# Recognizing a mixed polar and nonpolar surface on a bacterial acetyltransferase

A binder that covers a protein surface must fit its nonpolar groups while compensating polar groups for the water they lose. The target here, an acetyltransferase from Gammaproteobacteria, poses both problems: proline, methionine and phenylalanine lie among glutamates, glutamines and accessible backbone. Every structure and binding outcome described here comes from computational prediction, not measurement.

Target sequence: MVRAVEIKEALVTYQAIHHPMEKMFTVVLDQGHEAKVTYSQQGMVLHLDYSEVPEALRGKGYGGTMMEAVLHAIEQEGFKVVPECSYIKHYMDTHKDWAHLRAS

Starting minibinder, 85 residues: HNNRRREEERKLANILLYMYMMYLNRIGPQSEENREIIERMERYIEEYERNGRLSEEALRYIEELERRPELRELAEEYRRRYYGQ

This is the structural model for those sequences.
Amino acid sequence: MVRAVEIKEALVTYQAIHHPMEKMFTVVLDQGHEAKVTYSQQGMVLHLDYSEVPEALRGKGYGGTMMEAVLHAIEQEGFKVVPECSYIKHYMDTHKDWAHLRAS
Amino acid sequence: HNNRRREEERKLANILLYMYMMYLNRIGPQSEENREIIERMERYIEEYERNGRLSEEALRYIEELERRPELRELAEEYRRRYYGQ
């Protein structure tokens, strides 16, 4: 299915979908699998408290794919992040390009 | 069994909640009018959470909100970014 922006972006770039009612972002990965990141919110700060890549896709780099897509969406929406999930904390600690999203 | 209608209402509820989050945090209750808008959005969001449905009043109010330029821009942004519209 073609996304509204451009077909090339949909084919090359994984996109996060924000579900405010469920307090989560999901990322459609390959083979119908889906990653997710959940949060709690304090104003314009999202406390990212859980992340999950389906077991079938673990160990194949999809954790990074999930993080890039989710952090991009968060940045576009204007939120800041407190990484409370250990994986997310480690990811942001080791990927300096996202340091500007950390709250305080 | 109205799966399509329920899905459309779920999408509108997510848009309403997004508008609420951004309106509250970027503009806030700066006037009596802004405060009333925030409070009405809160009531309809709470009703949806309780009932799993948007009432006709809620649907009409969402349409009213989208006639306001700042809220229309938020709704259009959300639809474009997440629903491909």

The binder meets the target through helices 1, 2 and 4. Each variant is made from, and compared with, the best design so far, called the reference. Substitutions carry forward only when a variant becomes the reference.

## 1. Arg81Tyr

Binder Arg81, in helix 4, grazes target Gln76 and Glu77. With tyrosine here, the variant is predicted to bind worse. It cannot be placed reliably on the target, so new contacts are unknown, though losing a positive charge near Glu77 may contribute.

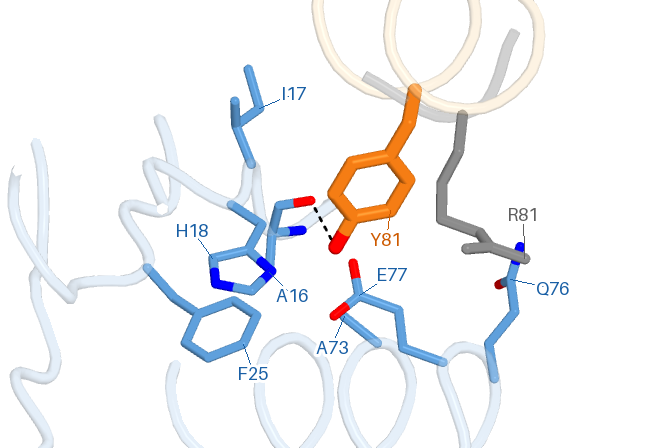
Arg81Tyr near target His18, Gln76 and Glu77, with the old side chain gray, the new one orange and target residues blue. Dashes in these pictures mark polar contacts in a single prediction; the text goes by what most predictions agree on, which may be fewer bonds.

## 2. Met22Trp and Gln85Phe

Binder Met22, in helix 1, rests against target Phe79, while the binder's loop residue Gln85 has no regular partner. Predicted affinity decreases, and the binding arrangement becomes uncertain. Tryptophan may be too bulky beside Phe79, but the two substitutions cannot be separated.

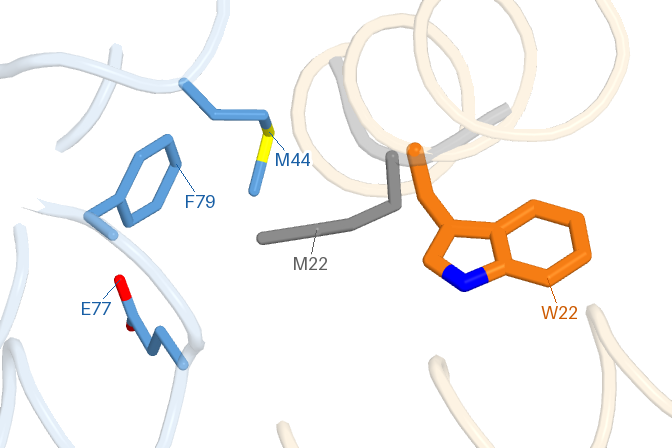
Met22Trp, superimposed on the reference pose, near target Met44, Glu77 and Phe79.

## 3. Gln85Met

Binder Gln85, which lacks a lasting target contact, now changes alone. Predicted binding is essentially unchanged. Methionine finds no partner either, so its nonpolar surface probably goes unused.

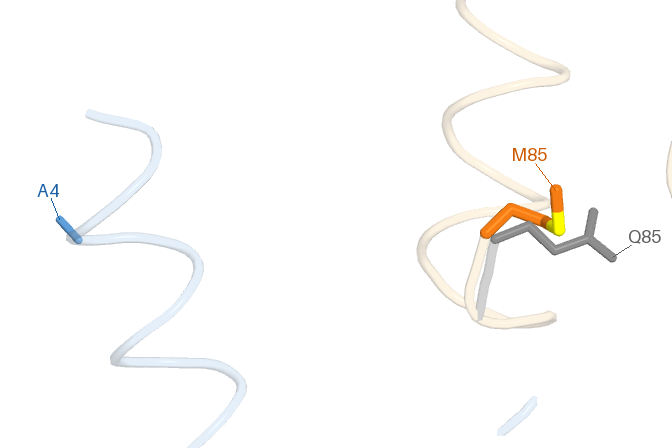
Gln85Met with target Ala4.

## 4. Tyr18Lys

In helix 1, binder Tyr18 lies against target Glu77. Lysine is expected to make a weaker binder, and no dependable pose emerges. Although its charge complements glutamate, a flexible chain may be a poor replacement for the ring's broad packing surface.

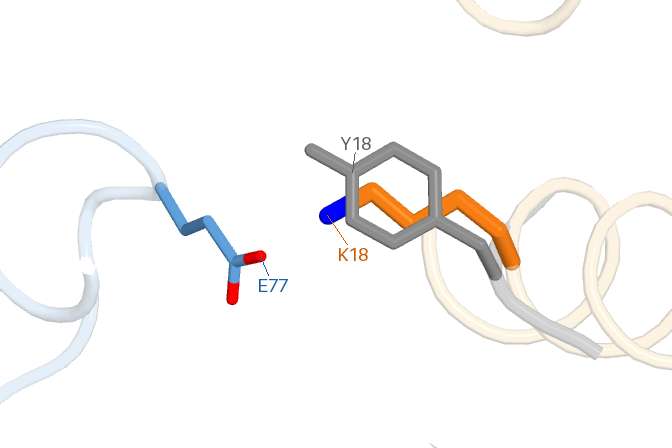
Tyr18Lys, overlaid on the reference pose, beside target Glu77.

## 5. Asn14Ile and Arg26Asn

Both binder residues hydrogen-bond from helix 1 to the target backbone, Asn14 at Met21 and Arg26 at Glu77. Asn14 also touches target Pro20 and Met21. The predicted effect is negative, with the complex poorly defined. Isoleucine cannot form a side-chain hydrogen bond and asparagine lacks arginine's reach, so either change could contribute.

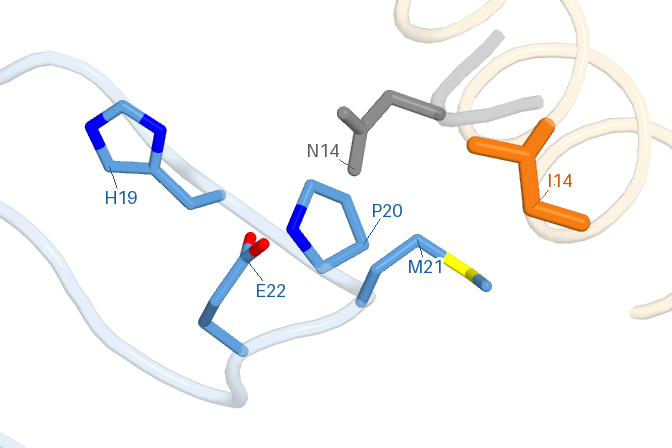
Asn14Ile, placed on the reference pose, near target Pro20 and Met21.

## 6. Leu17Val

Binder Leu17, in helix 1, sits against target Pro20 and Met21. With valine, predicted affinity increases greatly, and this variant becomes the reference.

Valine touches the same two residues, so the identity of its partners does not explain the gain. One plausible reading is that the shorter side chain preserves nonpolar contact while letting the helix settle more comfortably against the target.

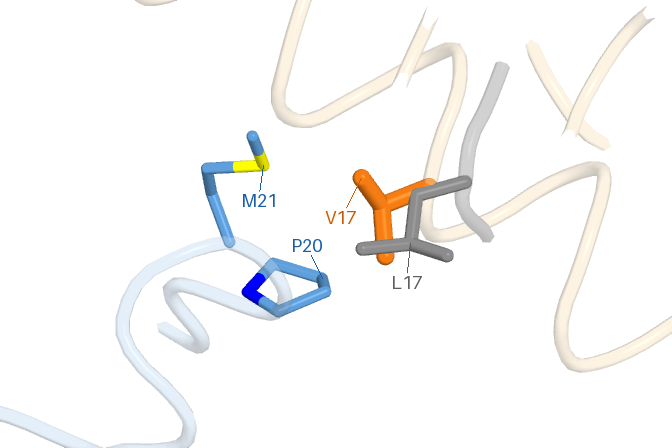
Leu17Val beside target Pro20 and Met21.

## 7. Val17Tyr

Tyrosine replaces the binder's new valine against target Pro20 and Met21. The modelled interface deteriorates. Tyrosine keeps both partners, but neighbouring binder Tyr18 loses its contact with target Pro20. Together with the leucine result, this suggests limited room at position 17.

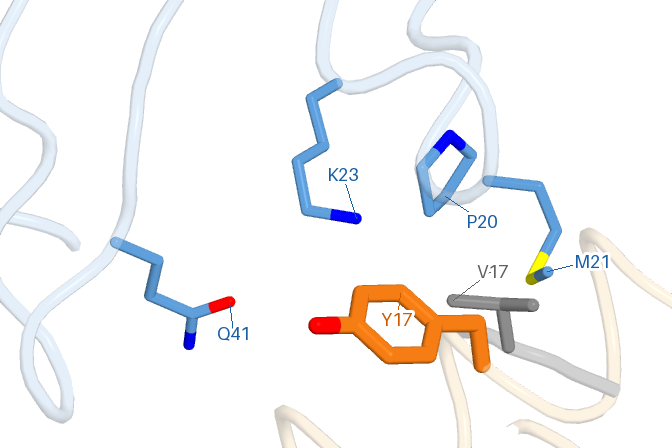
Val17Tyr with target Pro20, Met21, Lys23 and Gln41.

## 8. Leu74Ile

Binder Leu74 belongs to helix 4 and does not consistently touch the target. The variant is predicted to bind about as well as the reference. Isoleucine also stays out of the interface, and the helix apparently tolerates either isomer.

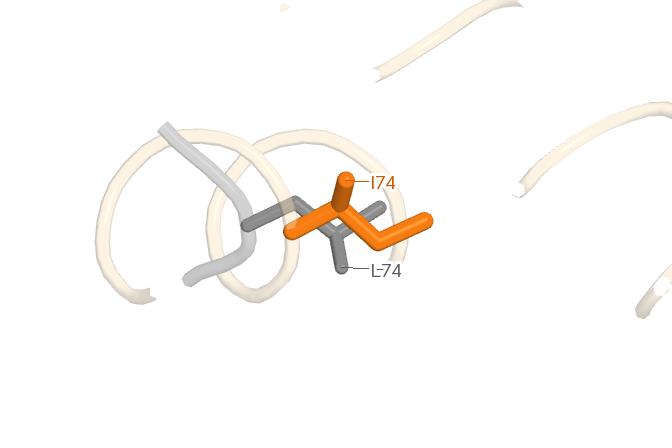
Leu74Ile, with no target residue near enough to show.

## 9. Arg81Lys

Lysine preserves the charge of binder Arg81, which brushes target Gln76 and Glu77. Predicted affinity decreases. Lysine both contacts Gln76 and hydrogen-bonds to it, so the contacts leave the decline unexplained. An added hydrogen bond need not be a net gain, since both partners must give up water to form it.

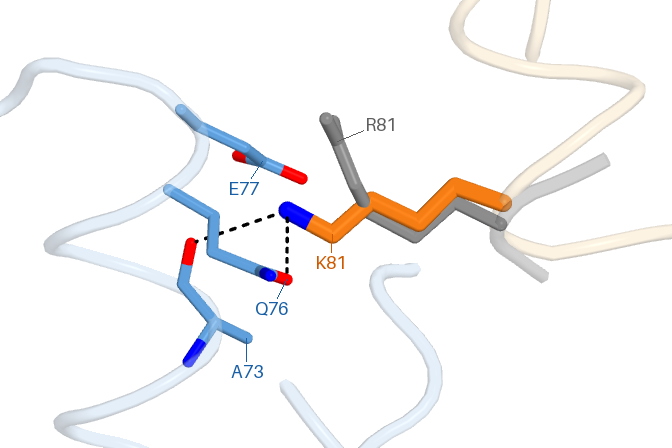
Arg81Lys near target Ala73, Gln76 and Glu77.

## 10. Asn14Trp

Binder Asn14 touches target Pro20 and hydrogen-bonds to the backbone of target Met21. The tryptophan variant is expected to be a much weaker binder, and its position on the target is unresolved. A small amide probably suits this close approach to backbone, a reading also consistent with the isoleucine in variant 5.

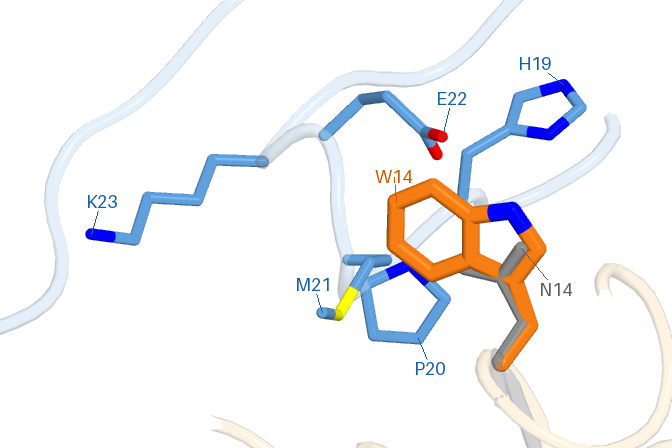
Asn14Trp, superimposed on the reference pose, near target Pro20, Met21 and Glu22.

## 11. Asn25Gln

This substitution lengthens binder Asn25, which meets the target loop at Gly43 and Met44 from helix 1. The predicted effect is neutral. Glutamine contacts target Met44 and Phe79 and hydrogen-bonds to the backbone of target Gly78, but leaves Gly43, while binder Met22 parts from target Glu77. The gains and losses may cancel.

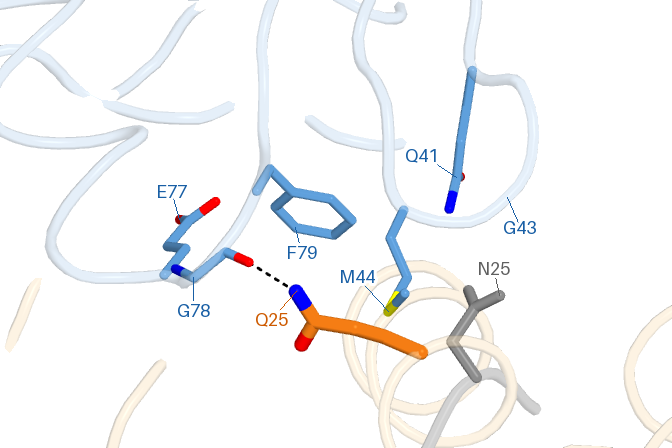
Asn25Gln among target Gly43, Met44, Gly78 and Phe79.

## 12. Arg26Asn and Glu32Pro

In the current reference, binder Arg26 only skims target Glu77, and binder Glu32, in helix 2, has no stable target contact. The variant is predicted to bind better and becomes the reference.

Neither new residue engages the target steadily, but other contacts shift. Binder Met22 trades target Glu77 for Met44, binder Asn25 hydrogen-bonds to the backbone of target Gly43, and binder Arg81 settles against target Gln76. A small adjustment of the helices could be responsible, although neither substitution can be credited alone.

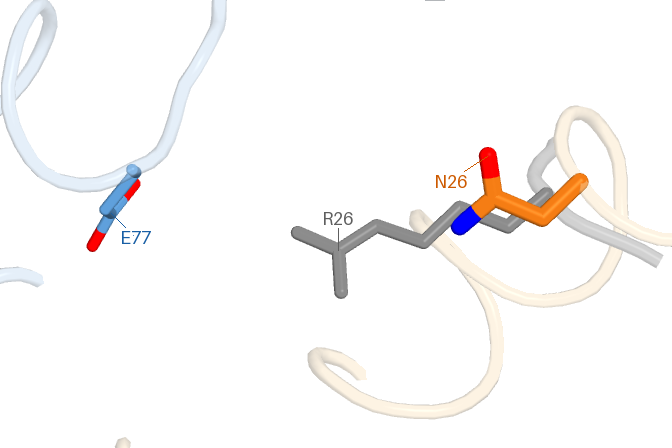
Arg26Asn with target Glu77.

## 13. Asn34Ser

Binder Asn34, in helix 2, has no persistent partner on the target. With serine, the predicted effect is negative. Serine has no partner either, so the contacts offer no explanation, and the cause may lie within the binder's own fold.

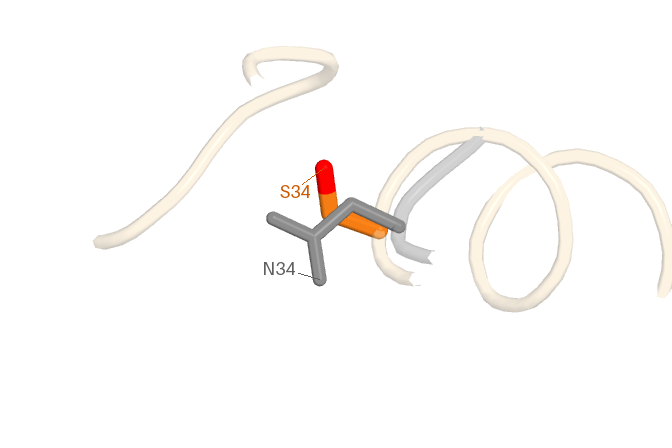
Asn34Ser, with no target residue within drawing range.

## 14. Ala13Ser and Met22Phe

In binder helix 1, Ala13 lightly touches target Met21, and Met22 lies against target Met44 and Phe79. The modelled interface deteriorates sharply. Serine keeps the marginal contact, but phenylalanine holds neither of methionine's partners, and binder Asn14 loses its packing against target Met21. A rigid ring may fit poorly where a flexible chain adapts, though serine could share the responsibility.

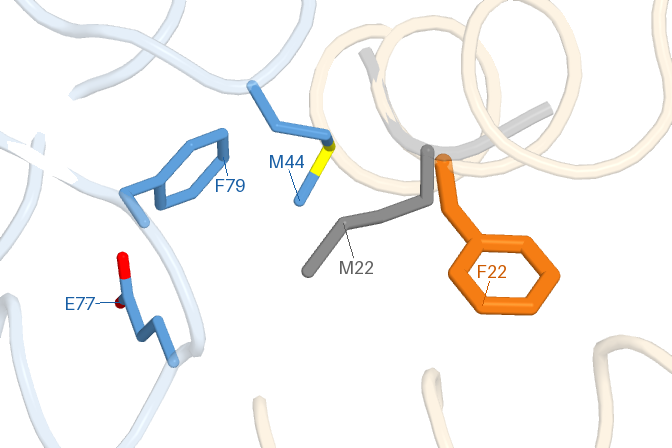
Met22Phe near target Met44, Glu77 and Phe79.

## 15. Asn25Leu and Tyr78Thr

Binder Asn25 contacts target Gly43 and Met44, hydrogen-bonding to the glycine backbone. Binder Tyr78, in helix 4, bonds to the backbone of target His18 and leans on target Pro20. Predicted affinity decreases steeply, and no trustworthy pose remains. Leucine lacks a polar group and threonine is far shorter than tyrosine, so both backbone bonds may be lost. Their separate costs are unknown.

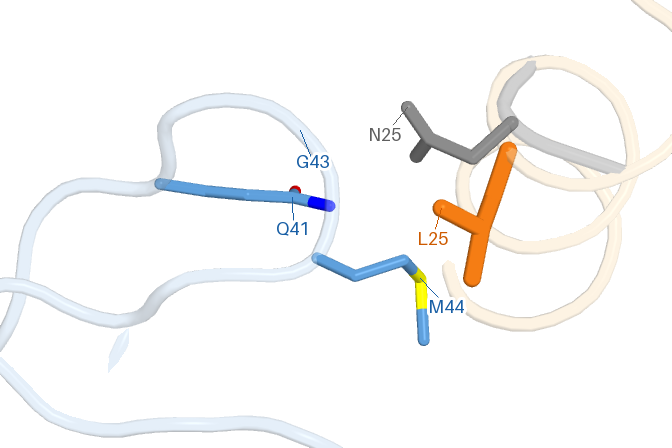
Asn25Leu, overlaid on the reference pose, near target Gln41, Gly43 and Met44.

## 16. Leu24Lys

Binder Leu24 lies in helix 1 without a sustained target contact. The lysine variant is expected to be a stronger binder and becomes the reference.

Lysine gains no regular partner, and binder Asn25 loses its hydrogen bond to target Gly43, so direct contacts do not account for the result. A charged side chain may suit this position better if it faces water.

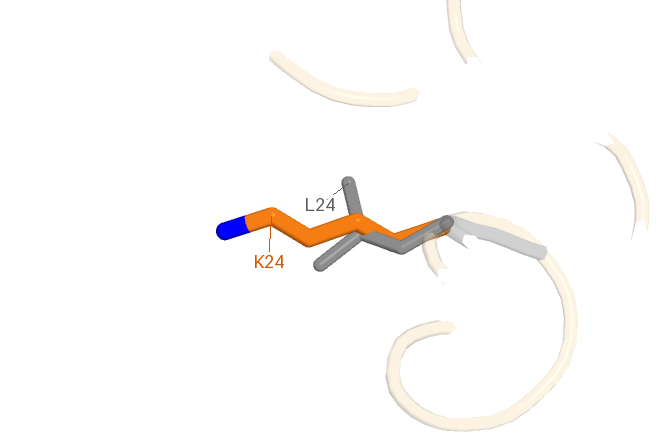
Leu24Lys, with no target residue close enough to appear.

## 17. Met22Pro and Arg81His

Binder Met22 now touches target Met44, Glu77 and Phe79, while binder Arg81 rests on target Gln76. The variant is predicted to bind far worse and has no well-defined placement. Proline lacks the backbone hydrogen that a helix needs and may distort helix 1, while histidine is shorter than arginine and mostly uncharged. Either could matter.

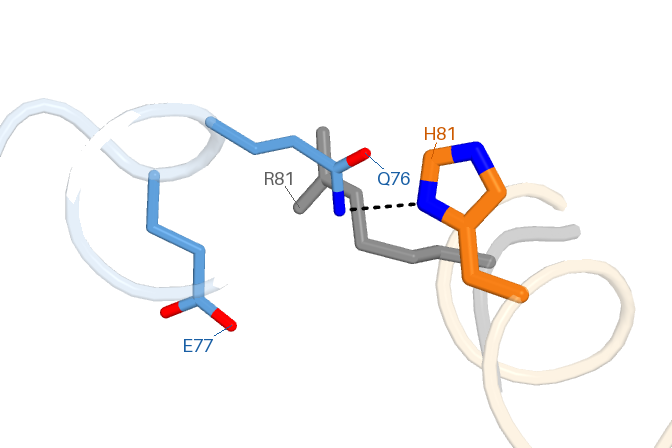
Arg81His beside target Gln76 and Glu77.

## 18. Val17Thr and Met21Gln

Binder Val17 contacts target Pro20 and Met21. The binder's own Met21, one turn along helix 1, sits among target His18, Tyr39, Gln41 and Phe79. The predicted effect is strongly negative.

Threonine keeps valine's partners, and binder Ile45 gains contact with target Met21. Glutamine hydrogen-bonds to target Tyr39 and Gln41 and lies against the latter, but no longer touches His18 or Phe79. The new bonds probably fail to repay the lost nonpolar packing and the burial of polar groups, though each substitution's share is unknown.

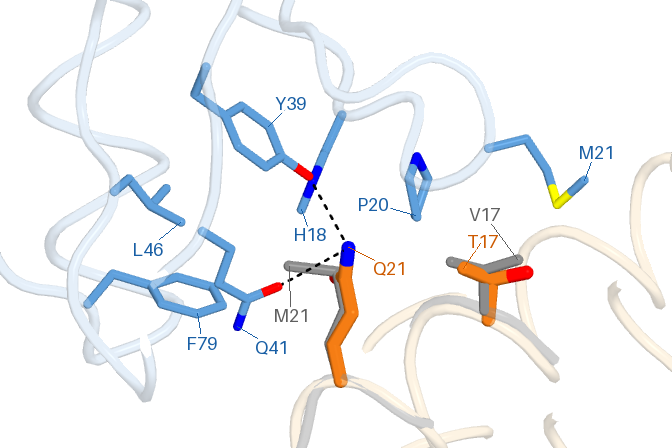
Met21Gln and Val17Thr among target His18, Pro20, Met21, Tyr39, Gln41 and Phe79.

## The resulting design

The best design overall is variant 16, carrying Leu17Val, Leu24Lys, Arg26Asn and Glu32Pro. It is predicted to bind far better than the starting design, and its interface is modelled with confidence.

Final sequence: HNNRRREEERKLANILVYMYMMYKNNIGPQSPENREIIERMERYIEEYERNGRLSEEALRYIEELERRPELRELAEEYRRRYYGQ

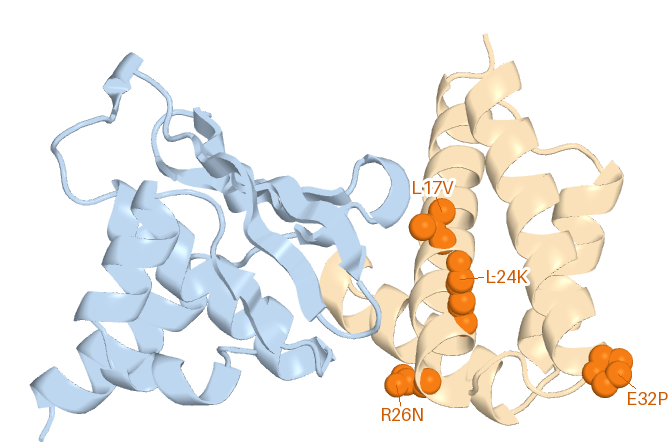
The final complex, with the target pale blue, the binder pale orange and side chains that differ from the start as orange spheres.

## What this target wants from a binder

The predictions favor a closely fitted, largely nonpolar face on binder helix 1. Compact valine suits position 17, against target Pro20 and Met21, and tyrosine at 18 spans target His18, Pro20 and Glu77. Flexible methionines at binder positions 21 and 22 flank target Phe79, although their value is inferred from paired substitutions.

Around this face, the predictions favor polar groups: asparagine at binder position 14 for the backbone of target Met21, and either asparagine or glutamine at 25 beside target Met44. In binder helix 4, arginine is preferred at 81, while Tyr78 and Tyr82 hydrogen-bond to the target's His18 backbone and Glu77, respectively. Neither tyrosine is tested alone. Positions with little direct contact also count, with binder Lys24, the Asn26 and Pro32 pair, and the original Asn34 all favored.

The predictions argue against large side chains at binder positions 14 and 17 and against lysine at 18. Less directly, they disfavor rings or proline at 22 and polar replacements at 17 and 21 together, even when these add hydrogen bonds.